The target is a DUF6998 domain-containing protein from Acetobacteraceae, possibly one domain of a longer chain. Its binding site is mostly helical, with a short stretch of strand and several loop residues, and the binder is a 63-residue minibinder.

Target sequence: MALSQIQVIRSLGDALGWLEKEIQWGVNPAELRHLTGRIGELYVAMKTRGQMAPEVNQKGYDVVSAEGEQISVKTITSTQHVRFNRNTFDVVHRVVVLRLNFDDDDISIEEVADMSSSDFRLLCREGEGVYTYSPRQQKVSVPIHDQGVVREASYGAYKVIEYESGTIQVEKDGIPERITKPALRELATSLSVSLFNNTGNKRNTRQLGSEVISAIKALEKP

Starting binder: NESEIDKESSEELLDILTSVLERILPHSTNPELREKLQKLVQSYAENGGKFDEEAFYEIFDSI

Modelled complex:
Amino acid sequence: MALSQIQVIRSLGDALGWLEKEIQWGVNPAELRHLTGRIGELYVAMKTRGQMAPEVNQKGYDVVSAEGEQISVKTITSTQHVRFNRNTFDVVHRVVVLRLNFDDDDISIEEVADMSSSDFRLLCREGEGVYTYSPRQQKVSVPIHDQGVVREASYGAYKVIEYESGTIQVEKDGIPERITKPALRELATSLSVSLFNNTGNKRNTRQLGSEVISAIKALEKP
Amino acid sequence: NESEIDKESSEELLDILTSVLERILPHSTNPELREKLQKLVQSYAENGGKFDEEAFYEIFDSI
Repeated sequence: MALSQIQVIRSLGDALGWLEKEIQWGVNPAELRHLTGRIGELYVAMKTRGQMAPEVNQKGYDVVSAEGEQISVKTITSTQHVRFNRNTFDVVHRVVVLRLNFDDDDISIEEVADMSSSDFRLLCREGEGVYTYSPRQQKVSVPIHDQGVVREASYGAYKVIEYESGTIQVEKDGIPERITKPALRELATSLSVSLFNNTGNKRNTRQLGSEVISAIKALEKP
Repeated sequence: NESEIDKESSEELLDILTSVLERILPHSTNPELREKLQKLVQSYAENGGKFDEEAFYEIFDSI
């Protein structure tokens, strides 16, 4: 049964919300490979206006794009090598390799590779029955001292700063907090900004920071 | 076509769309993106729950 695009997007949002809760409870993402793999597949289905592969345990590919491309999707968190079955690779038209990054309890999706299977194969080592791809290192975030400030707002002893990357920093009495989220939640409570979104999940640091800055600025504009 | 959308369902959809795009596109937390998504969700609610896929992908592709 095919999903509509809104159903794919909703499923992706739900899976990301579940992963956030698991991370907030201290679960190691490497123990959640089924969930992270499903997130990657849903992301590619959304991106390509496509569908999940029609059969459970479909060999070789995971997603079919709107254009009919059979796409192999691999989602990594800390893995140094990604392997593909050579025997089923002939049915693959496109390969997408994704990395889930976990910065400051936030989850982000990085596209490590997205190319035709013929181009992708050129990047692989061949082994017995296996193509092995070694993804590039995780992109190093630009240090905040090298970033511009997009928005900032002050409330009481607090100053909340949003940088170009979306990173949120909180200062209290002019001193940066080492851990942003507790201070941000305290400030949000003082401003009657909900800690939860409308799906019942806790807002992540970026969402909460954005809402807090907006709330402070609303107080400054009579 | 799914069931008709009420205000609570529309706000939930906005949160889902915002959450998805913010995680994929770190630069997408700006107010302009959120305003575009609000308009999309408003249109969805006003059109009896018909999701405007093209409008969504125009936003997605513009980032």

All structures and effects described here are computed rather than measured, with each design judged at its predicted interface. Every trial mutates the baseline, the best design so far, and mutations are carried forward only where stated.

Trial 1 combines D15I, V20W and E22S in the binder's second helix. D15 hydrogen-bonds to target N198, V20 rests against target L12 and M46, and E22 grazes target Q207. Predicted affinity goes down. No reliable pose emerges, so the cause is uncertain, although tryptophan may be too large for the space valine fills.

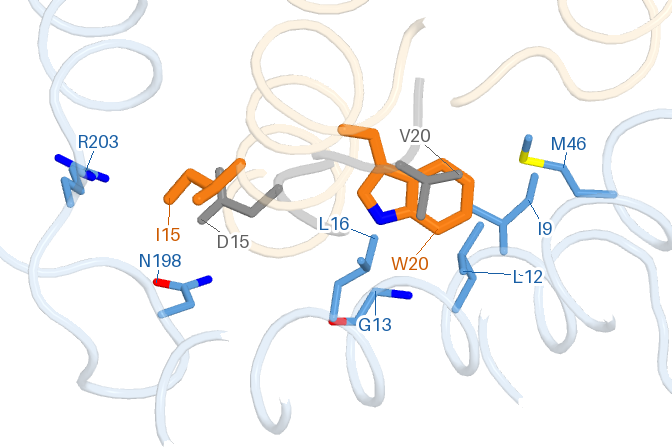
V20W and D15I near target L12, M46 and N198, with old side chains gray, new ones orange and target residues blue. Here and below, any dashes link polar atoms that lie close in one sampled model; the description keeps to bonds found in a majority of the models.

Trial 2 makes E8M, at a loop residue with no stable contact, and E22L, at the glutamate beside target Q207. The result is predicted to bind more tightly than the baseline. M8 lies against target I6 and R10, and the L22 backbone hydrogen-bonds to target R206. Added nonpolar contact may help, although the two effects cannot be separated. Both mutations are carried forward.

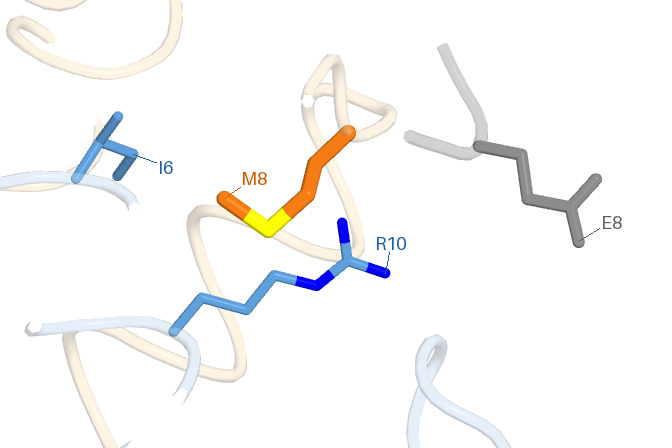
E8M with target I6 and R10, the old binder overlaid on the new pose.

Trial 3 introduces H27G, removing a loop side chain that only brushes target S165. The variant is likely on par with the baseline. G27 skims target E164, S165 and G166, and the histidine appears to contribute little.

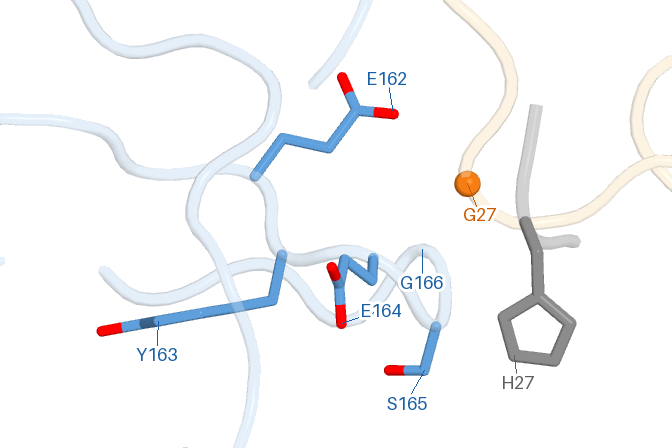
H27G beside target E164, S165 and G166.

Trial 4 pairs V20A with F51W. V20 contacts target L12 and M46, while F51 covers target I6 and I9. The modelled interaction becomes far weaker. A20 hardly reaches the target, W51 keeps only target I6, and the pose shifts. Either mutation could loosen the hydrophobic packing, one by leaving a gap and the other by adding bulk.

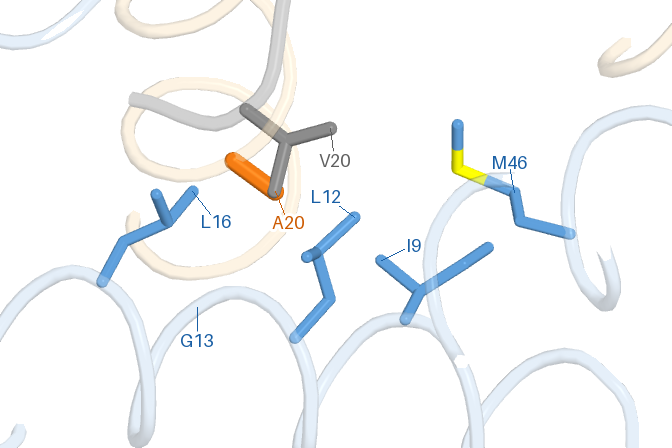
V20A with target I9, L12, G13, L16 and M46.

Trial 5 tests E12T, D15T and F56W. E12 contacts target N198 and T199, D15 hydrogen-bonds to target N198 but lies near the like-charged target E211, and F56 meets target I9 and M46. Predicted affinity falls. W56 keeps both partners, but neither threonine makes a lasting contact and the binder moves. Lost contact with the target's N198 loop or the larger ring could be responsible.

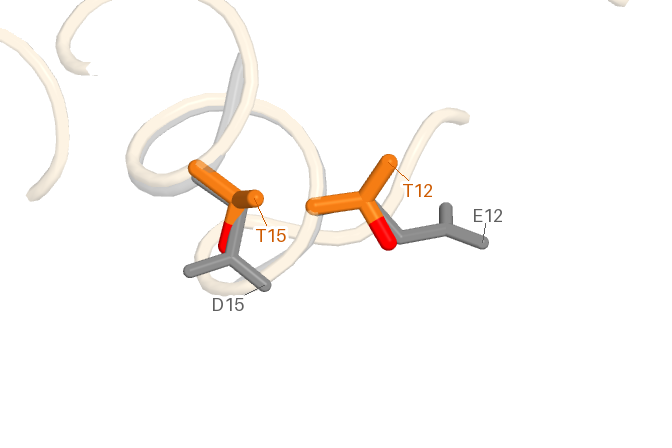
D15T and E12T, with no target residue near enough to draw.

Trial 6 evaluates I16L, where the isoleucine touches target I9, R10 and T199. The resulting binder is predicted to be tighter than the baseline. Binder L16 retains target I9 and R10 but leaves T199, so the gain is not one of added contacts. Leucine may fit better, and it generally favors a helix more than β-branched isoleucine does. I16L is carried forward.

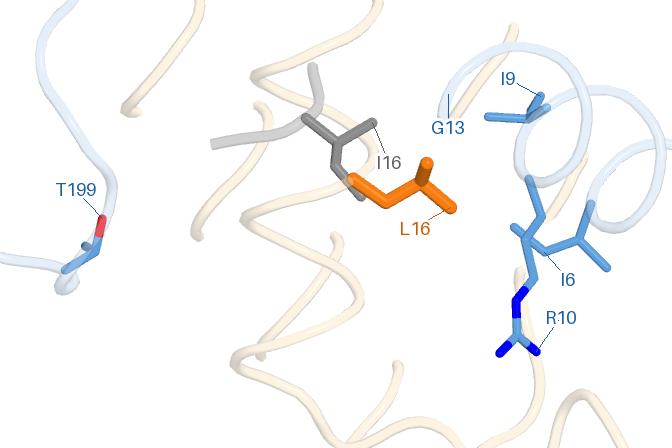
I16L with target I9, R10 and T199.

Trial 7 combines M8K, E53W and D61E. M8 leans on target R10, E53 hydrogen-bonds to the backbone of target Q5, and D61 forms a salt bridge with target R49. This is likely a far poorer binder than the baseline. E61 preserves the bridge, but K8 disengages, perhaps repelled by target R10. W53 spreads over target Q5, I6 and I9 while binder F51 loses the latter two, suggesting that the new ring displaces an existing one.

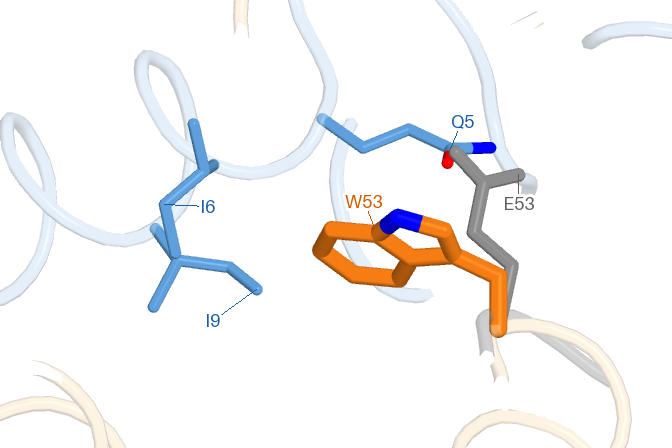
E53W with target Q5, I6 and I9.

Trial 8 makes L16Q at the binder leucine lying against target I9 and R10. Relative to the baseline, the predicted interaction is much weaker. Q16 holds target R10 but loses I9, and binder R23 comes away from target I107. A polar amide is probably a poor partner for the aliphatic side chain of target I9.

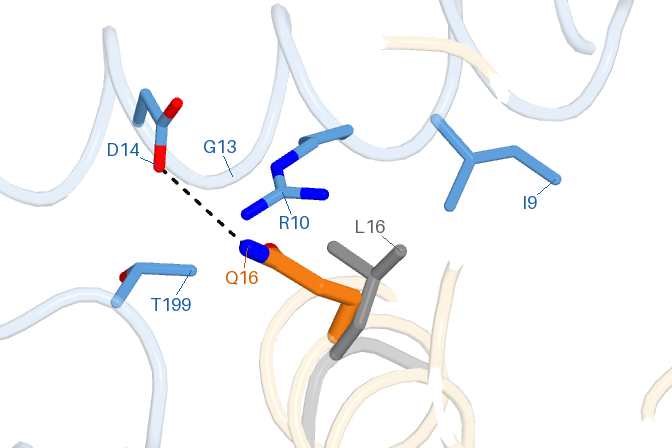
L16Q with target I9, R10 and G13.

Trial 9 introduces S28N at a loop position with no persistent target contact. Predicted affinity drops. N28 grazes target V150, E162 and E164, and binder T29 gains target E164, while binder R23 loses target I107. A small rearrangement of the loop may be involved, but the contacts give no clear explanation.

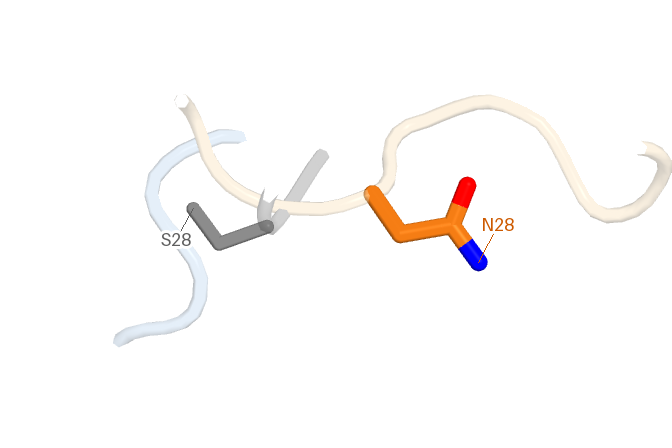
S28N, with no target residue within drawing range.

Trial 10 tests L22S, F51I and Y57W. L22 lightly touches target Q207, and F51 covers target I6 and I9. Y57 hydrogen-bonds to target Q5 and the M46 backbone and rests against target R49. The result is modelled as a looser binder than the baseline. S22 hydrogen-bonds to target N204, but I51 disengages and W57 lacks both of the tyrosine's hydrogen bonds. The pose shifts, breaking the salt bridge from binder E54 to target R49. New contacts apparently fail to offset disruption around the two aromatic positions.

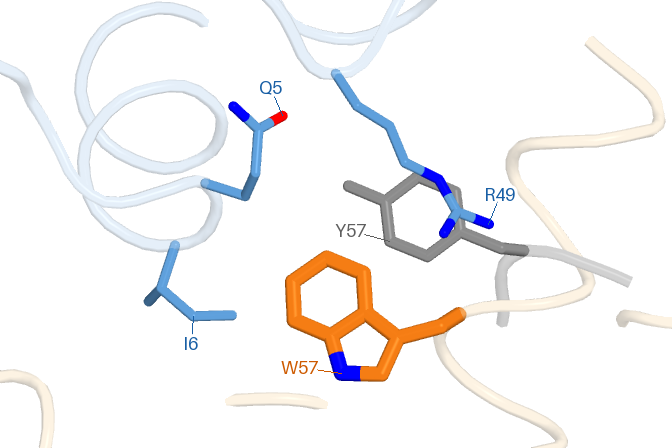
Y57W with target Q5, I6 and R49.

Trial 11 combines L13F, R23M and T29Y. L13 brushes target I6, and T29 has no regular partner. R23 lies along target L16 and I107, forms a salt bridge with target E20 and makes a backbone hydrogen bond with target I109. The variant is likely a much poorer binder. F13 meets target I6 and Y29 grazes target E164, but M23 retains only target L16. Losing the charge pair and strand contacts is a plausible cause, although R23M is not tested alone.

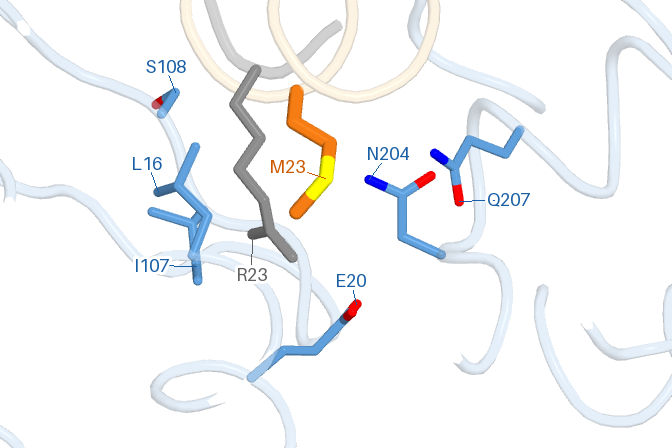
R23M with target L16, E20 and I107.

Trial 12 pairs I5E with M8L, whose original residues touch target I6 and R10, respectively. The predicted interaction is neither stronger nor weaker. E5 leaves the interface, while L8 contacts both target residues. Leucine seems an adequate substitute for methionine, though opposing effects could cancel.

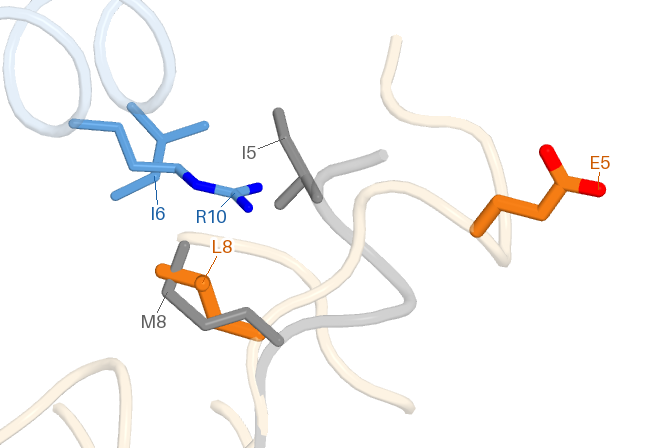
M8L and I5E with target I6 and R10.

Trial 13 makes L16M, L25F and F56Y. Binder L16 contacts target I9 and R10, L25 shares a backbone hydrogen bond with target I109, and F56 meets target I9 and M46. Predicted affinity goes down. M16 keeps its partners and F25 reaches target Y43, but neither position 23 nor 25 still bonds to target I109. Y56 leaves target I9 for Q5 and R49, and hydrogen-bonds to the target M46 backbone. The lost strand bonds or the repositioned ring may account for the decline.

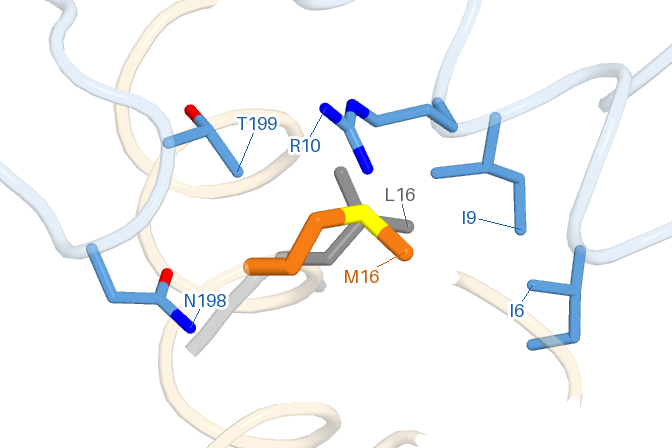
L16M with target I6, I9 and R10.

Trial 14 evaluates E4Y, at a first-helix residue that skims target Q7 and R10. The resulting binder is predicted to be about as tight as the baseline. Y4 finds no lasting partner, so the position probably lies too far out for a ring to help.

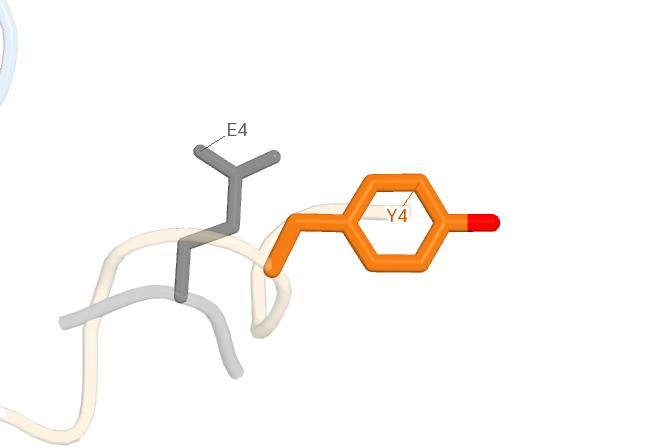
E4Y, with no target residue close enough to show.

Trial 15 combines R23K, L25F and N30E. R23 engages target L16, E20, I107 and I109, the L25 backbone bonds to target I109, and N30 has no stable contact. This is likely a better binder than the baseline. K23 preserves the arginine's interactions and also packs against target E20, while E30 hydrogen-bonds to target Q207. F25 makes no steady contact, but neighboring I24 and P26 gain target M46 and S108, respectively. Keeping the charge pair while extending the interface may explain the gain, which cannot be assigned to one mutation. All three are carried forward.

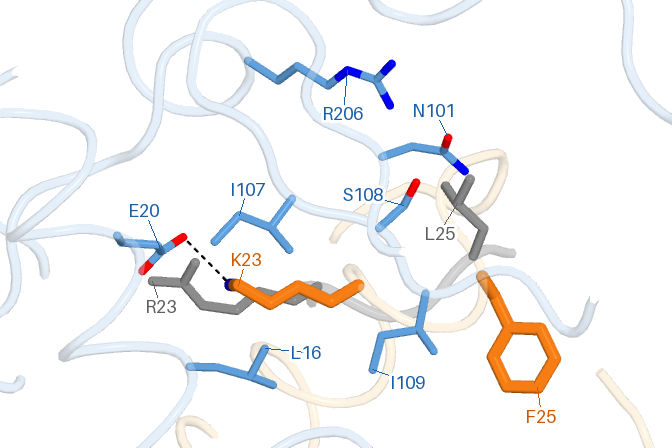
R23K and L25F with target L16, E20, I107 and I109.

Trial 16 pairs L22N with I24L. L22 grazes target Q207, and I24 sits against target Y43 and M46. The modelled interaction is weaker than the baseline's. N22 remains marginal, while L24 keeps target Y43 but trades M46 for I109. Isoleucine's shape may suit this patch better, although a cost from L22N cannot be excluded.

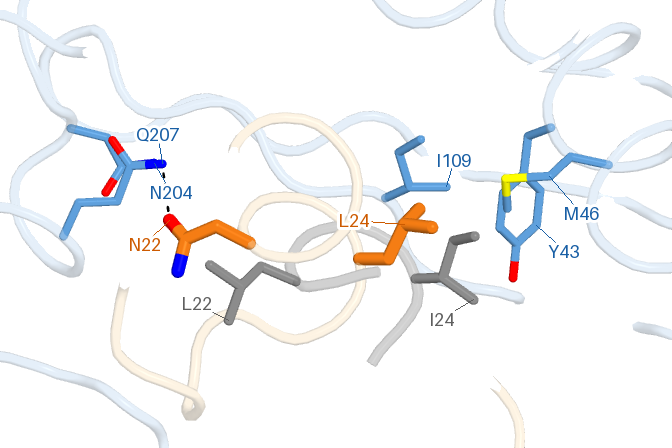
I24L and L22N with target Y43, M46, I109 and Q207.

Trial 17 tests E2R, I5M and D15L. E2 brushes target S4, I5 touches target Q7 and bonds through its backbone to target R10, and D15 contacts target T199. Predicted affinity stays about the same. R2 has no regular partner, M5 only grazes target R10, and L15 rests on target N198. These positions appear tolerant in this baseline.

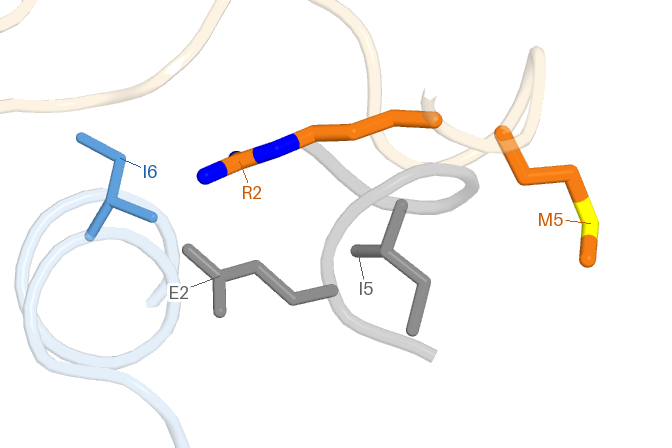
I5M and E2R with target I6.

The best design is that of trial 15, carrying E8M, I16L, E22L, R23K, L25F and N30E. Its interface is confidently modelled, and it is predicted to bind far better than the starting design.

Final binder: NESEIDKMSSEELLDLLTSVLLKIFPHSTEPELREKLQKLVQSYAENGGKFDEEAFYEIFDSI

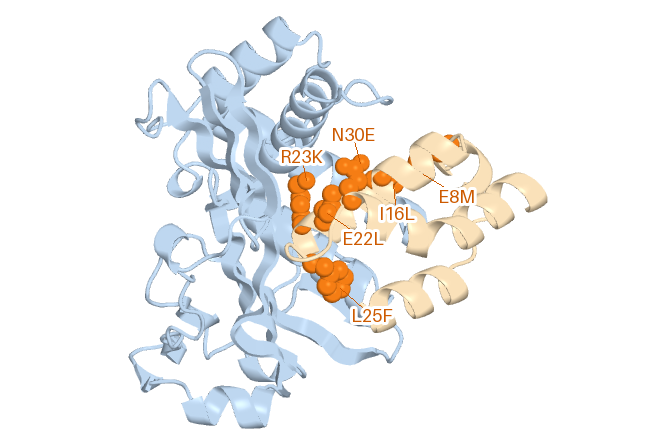
The final complex, with the target pale blue, the binder pale orange and the mutated side chains as orange spheres.

The predictions favor close-fitting nonpolar side chains over target I6, I9, L12, Y43 and M46. The clearest preference is at binder position 16, where single mutations place leucine above isoleucine and glutamine far below leucine. Evidence from combined mutations supports methionine or leucine at binder position 8, valine at 20, isoleucine at 24, and phenylalanine at 51 and 56.

Around this core, the favored designs place a long, positively charged side chain at binder position 23, pairing with target E20 while its backbone bonds to target I109. They keep binder Y57 hydrogen-bonded to target Q5 and the M46 backbone, and binder E54 paired with target R49. The best also reaches target Q207 through binder E30.

The predictions disfavor glutamine at binder position 16 and asparagine at 28. Less directly, they argue against lysine at 8, an uncharged residue at 23, resizing V20, and tryptophan at 51, 53, 56 or 57. The changes tried at binder positions 2, 4, 5 and 27 have little predicted effect.